Target, UPF0145 protein TT_C1581 from Thermus thermophilus: MGVMEILVSTLEAVPGYRVAQVLGVVKGSTVRSKHLGKDLLAGLRTLVGGELPEYTEMLQEAREVAEARMLEEARRLGAHAVLGVRYATASVMQGAAEILVYGTAVRLEPARER

Starting binder, a nanobody: EVQLLESGGGEVQPGGSLRLSCAASGFTLSSYDTSWYRQAPGKQREWVSTIFPGGLIEYAESVKGRFTISRDNAKNTLYLQMSSLRAEDTAVYYCAKQEKPRLNPFITLYFMYWGQGTLVTVKP

The predicted pose of the binder on its target:
């Protein structure tokens, strides 16, 4: 059984390490459209008010997919970490949205002691 | 102890079908992103498909429409049904589990575990 690891952070550095090589920008995105059944159920709950769990679930799934896609790009480049990670959203059209995540894939090495 | 045991590989003619299985132990399969990867001789390991805890499924473009990922939660087993197989599908197929432990508030470490793999050979 094998193990592979990649550090992911919104920070631009990892304590104790320095960037040995910048491999490039990596990104993952997903575009989601509402399913008819979920849209109907959400519409009924809007009439009553309160949180819309179907939309929350959709957005959480979209973020997971986008993150997985970014991470796969980083793996293909042989990255040790993805730094400066940012999330963005955009409306593509009515009933559809894009979730984008991106960052800088790098190789790390231990920082020299001073 | 986390274990992933792939099986079901073998030789098949072009256009044929195989079903791969991955018996998981030491964790509940449906609580994690679980995936199939493959590695052809001399190539980098390539993502094939993922099923997420909520049941959402994604496929690599090269296999979409031909491969189907599924899981049986009662048997704690992940499956890959492969059909319309081609020579370029020849590879060792790996079952993988993704963990995302948070090391501190700013750093998440993505761990991926995979098994020993099962060989699929599609004759030319």

The site spans the target's N-terminal strand and a helix. The binder's CDR3 pairs with the strand backbone to backbone, while CDR2 and framework residues meet the helix. Numbering is sequential along each chain, not by an antibody scheme. All structures and binding changes are computed, and none is confirmed by measurement. Each variant is built on the best design so far, called the template.

How do F52N, I107W and F111M alter the interaction with the target?

Result: The predicted interaction is about the same. In the template, binder Phe52 rests on target Glu64, Val65 and Ala68, binder Ile107 grazes the strand, and binder Phe111 lies against target Val3 and Glu5. The variant cannot be placed reliably, so its contacts are unknown.

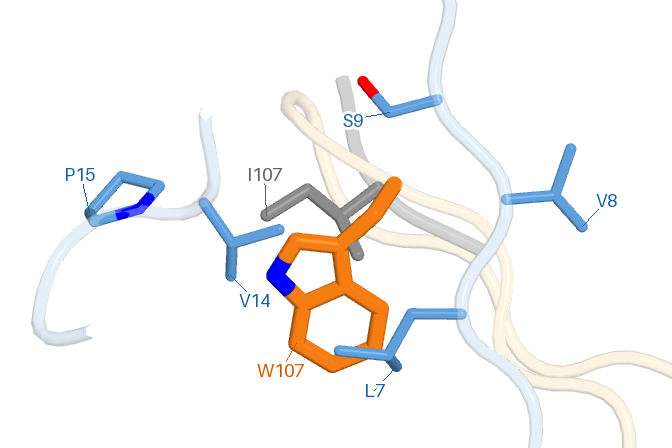
I107W near target Leu7, Val8, Ser9, Val14 and Pro15, with the old side chain gray, the new one orange and target residues blue. Only one of the repeated predictions is pictured each time, with dashes for its possible hydrogen bonds; the discussion ignores those that don't recur across predictions.

What is the binding outcome of F52N with E58N?

Result: A predicted reduction. The edits remove the binder's Phe52 ring from the helix and the Glu58 charge that pairs with target Arg69. Either loss may matter, but there is no dependable model of this complex.

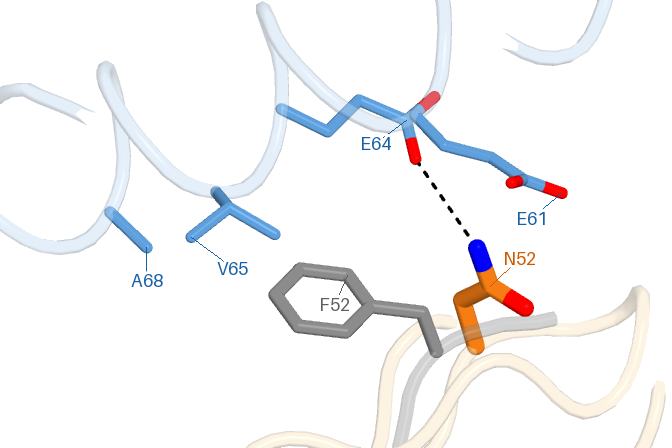
F52N beside target Glu61, Glu64, Val65 and Ala68.

If we make T108V, do we lose affinity?

Result: No, predicted affinity is kept, and the template stays. Threonine and valine make the same backbone hydrogen bond with target Val8, which suggests the binder's hydroxyl is dispensable here.

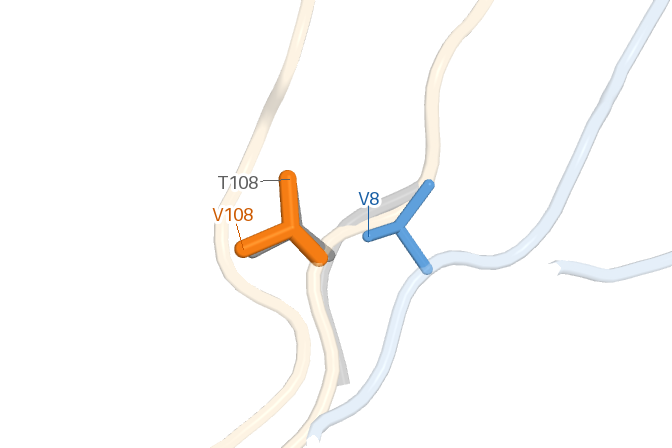
T108V beside target Val8.

Where does the variant with E58Q and M112Y land relative to the template?

Result: Below it in predicted binding. Glutamine cannot keep the salt bridge to target Arg69, and tyrosine adds bulk where the binder's backbone pairs with target Met4. The variant's placement is uncertain, leaving the cause open.

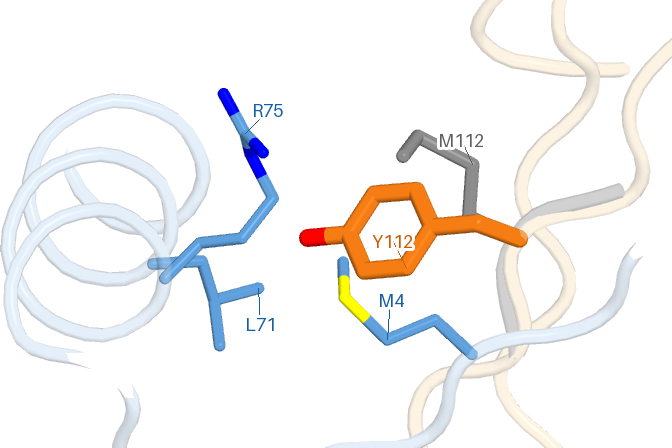
M112Y among target Met4, Leu71 and Arg75.

Would you expect F111K to destabilise the complex?

Result: No, the complex is predicted to be far more stable, and this variant becomes the template. Binder Lys111 keeps phenylalanine's packing against target Val3 and Glu5 and adds a salt bridge to Glu5. A long carbon chain with a positive tip plausibly suits this partly greasy, partly acidic spot. Binder Tyr37 also gains packing against target Glu72.

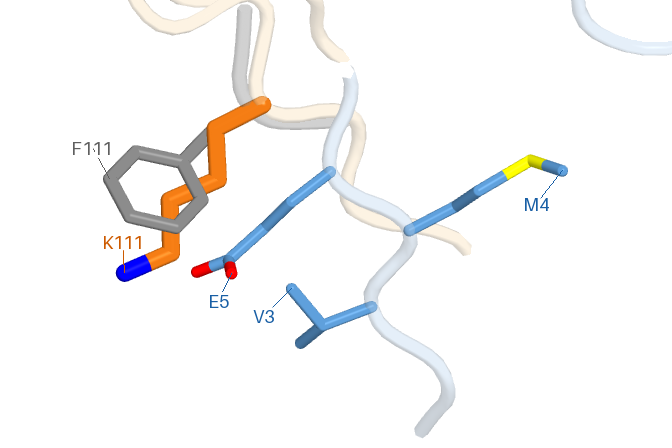
F111K beside target Val3, Met4 and Glu5.

Do L103M, I107F and K111M damage binding?

Result: They do; predicted binding suffers. Binder Met111 loses the salt bridge to target Glu5 and the contact with Val3, and binder Lys100 loses its bridge to target Glu67. These losses may outweigh the new reach of binder Phe107 to target Val14. Binder residue 103 has little contact either way.

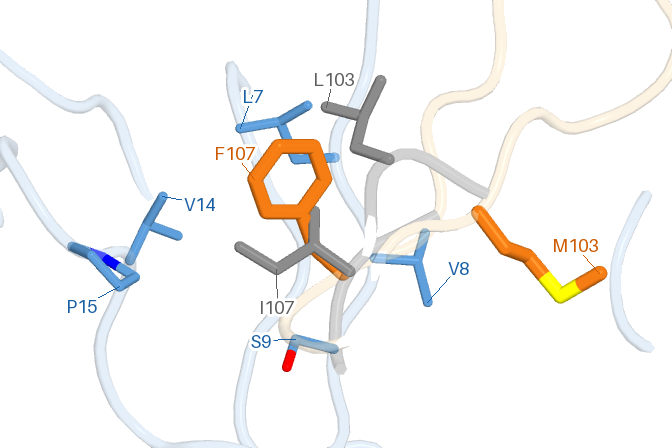
I107F and L103M with target Leu7, Val8, Ser9, Val14 and Pro15.

How do L56D and L109K alter the interaction?

Result: It is predicted to be greatly diminished. Binder Leu56 lies near target Glu61, which might repel aspartate, while Leu109 covers target Glu5 and Leu7, packing that lysine might disturb. Without a trustworthy structure, both ideas are conjecture.

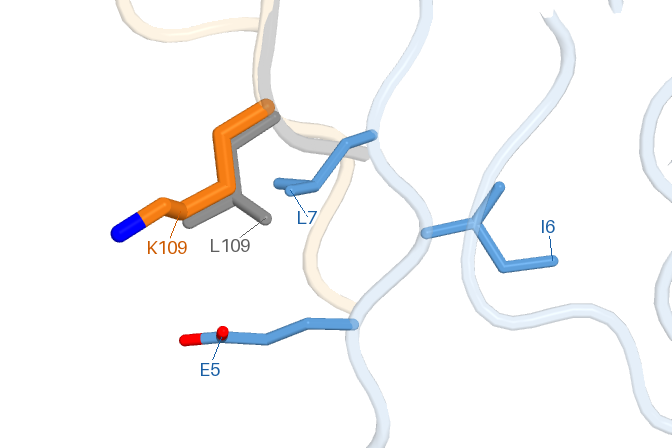
L109K beside target Glu5, Ile6 and Leu7.

What is the binding outcome of I107F, T108F and L109H?

Result: A large predicted reduction. Binder Phe107 trades target Leu7 for Ser9, Leu11, Val14 and Pro15, binder Phe108 keeps its backbone bond, and binder His109 adds a hydrogen bond to target Glu5. Elsewhere, some framework contacts with target Glu72 and Arg76 disappear, so the added rings may shift how the binder sits.

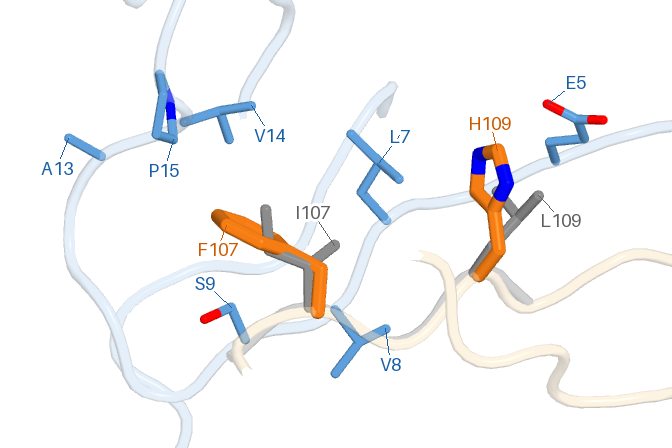
I107F and L109H along target Glu5, Leu7, Ser9, Val14 and Pro15.

If we make L56Y and K111S, do we lose affinity?

Result: No, computed affinity holds about level. Binder Ser111 gives up the bridge to target Glu5, while binder Tyr56 settles against target Arg32, Glu61 and Val65, which leucine only brushes. A loss and a gain may cancel, and neither edit is kept.

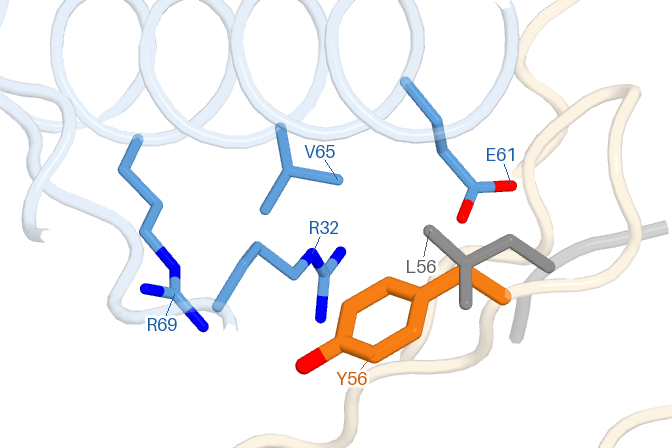
L56Y among target Arg32, Glu61, Val65 and Arg69.

Where does the E58L variant land relative to the template?

Result: On par in predicted binding, so the template stays. The binder exchanges a salt bridge with target Arg69 for hydrophobic contact with Val65, apparently an even trade.

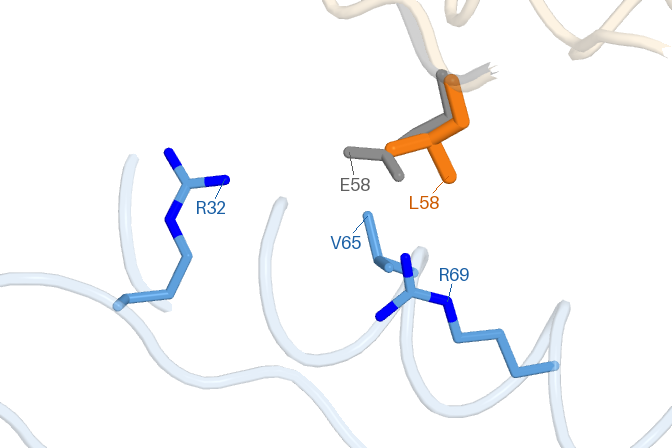
E58L near target Arg32, Val65 and Arg69.

Would you expect L56I, R102P and K111R to destabilise the complex?

Result: Yes, strong destabilisation is predicted. Binder Arg111 keeps the bridge to target Glu5, and binder Ile56 touches target Val65. Binder residue 102 makes no lasting contact before or after, but proline may reshape CDR3: its Lys100 and Phe106 lose their respective contacts with target Glu67 and Leu11. No single edit can be blamed.

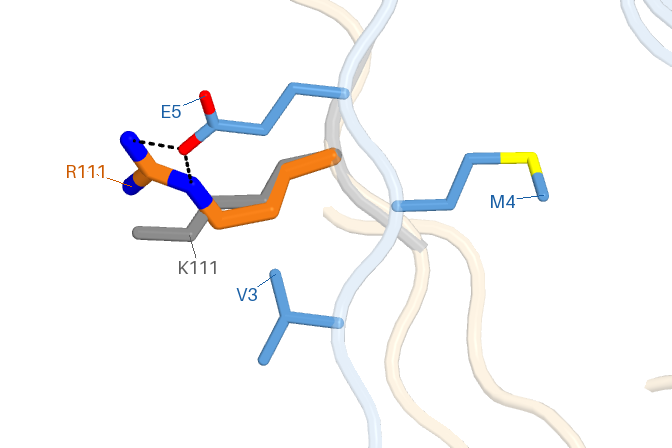
K111R beside target Val3, Met4 and Glu5.

Do L56I, E58D and F106H damage binding?

Result: They don't; predicted binding improves, and all three enter the template. Binder Ile56 sits more firmly against target Glu61, and binder Asp58 retains the bridge to target Arg69. Binder His106 preserves the backbone hydrogen bond to target Ser9 and the packing against Leu11. With the bridge from binder Lys100 to target Glu67 lost, the contacts do not clearly explain the gain.

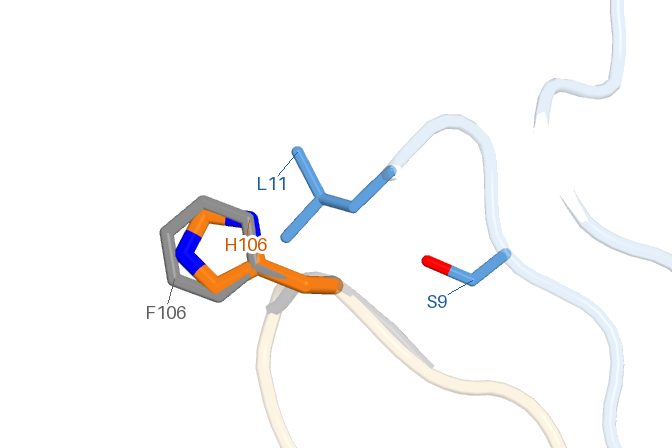
F106H beside target Ser9 and Leu11.

How do F52H and Y110M alter the interaction?

Result: The modelled interaction is much weaker. Binder His52 keeps target Val65 but loses Glu64 and Ala68. Binder Met110 holds the strand and target Leu71 but lacks tyrosine's hydrogen bond to target Glu67. Framework bonds to target Arg75 and Arg76 also go, suggesting a looser hold on the helix despite some new contacts.

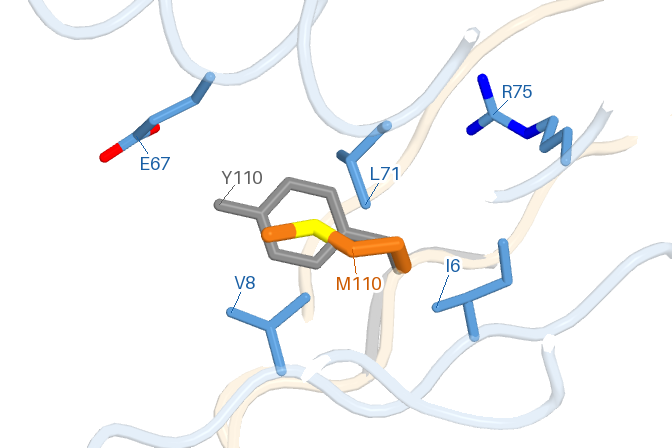
Y110M among target Ile6, Val8, Glu67, Leu71 and Arg75.

What is the binding outcome of L29I with M112L?

Result: A slight predicted improvement, and both edits join the template. Binder residue 29 has no stable target contact in either form. Binder Leu112, like methionine, pairs with the backbone of target Met4 and leans on Arg75, so the small gain is unexplained.

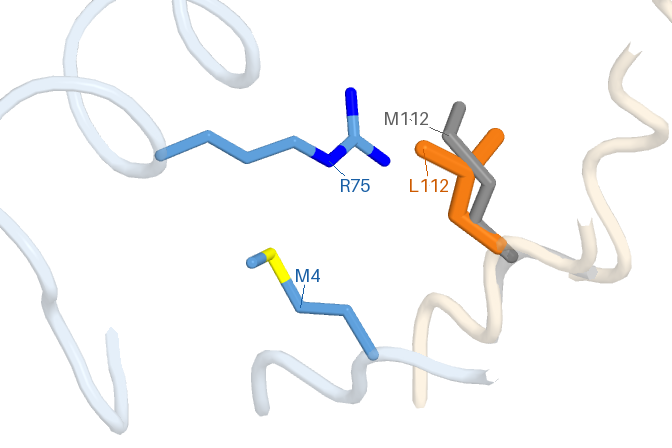
M112L beside target Met4 and Arg75.

If we make P53R and L109S, do we lose affinity?

Result: No, predicted affinity is about the same, and the template stands. Binder Ser109 gives up target Leu7 but hydrogen-bonds to Glu5, perhaps offsetting the bridge that binder Lys111 loses there. Binder residue 53 makes no persistent contact either way.

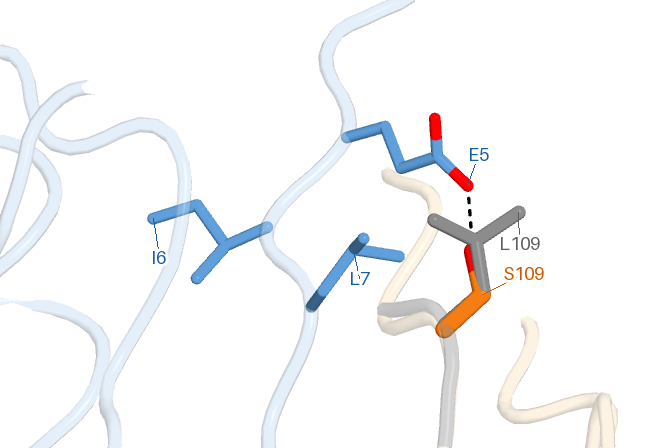
L109S beside target Glu5, Ile6 and Leu7.

The best design carries L29I, L56I, E58D, F106H, F111K and M112L, and is predicted to bind far better than the start: EVQLLESGGGEVQPGGSLRLSCAASGFTISSYDTSWYRQAPGKQREWVSTIFPGGIIDYAESVKGRFTISRDNAKNTLYLQMSSLRAEDTAVYYCAKQEKPRLNPHITLYKLYWGQGTLVTVKP

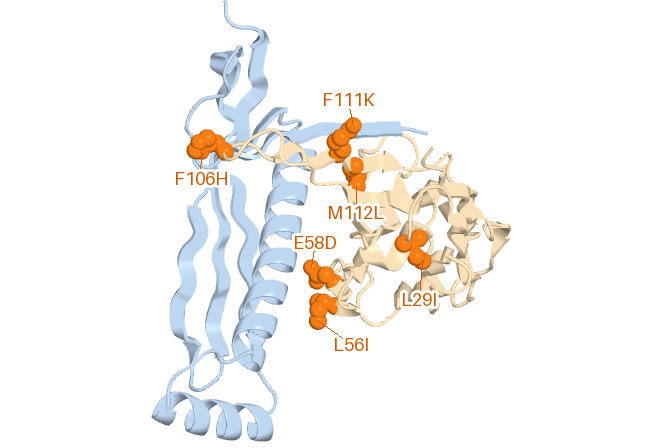
The final complex, target pale blue and binder pale orange, with side chains that differ from the start as orange spheres.

What does this target want from a binder?

The predictions favor backbone pairing from binder residues 108, 110, 112 and 114 to target Val8, Ile6, Met4 and Gly2. The clearest side-chain preference is lysine over phenylalanine at binder position 111, beside target Glu5, although some variants with other edits lose that bridge and stay level. Against the helix, the favored binder keeps aromatic Phe52, Trp47 and Tyr110, hydrogen-bonding Tyr37, Gln44 and Gln98, and a hydrophobic residue at 56. Position 58 accepts an acid or leucine.

The predictions argue against replacing Phe52 and Tyr110 together, filling 107 to 109 with rings, or combining Asp56 with Lys109. Proline at 102 and amides at 58 are also suspect, though each appears only alongside other edits.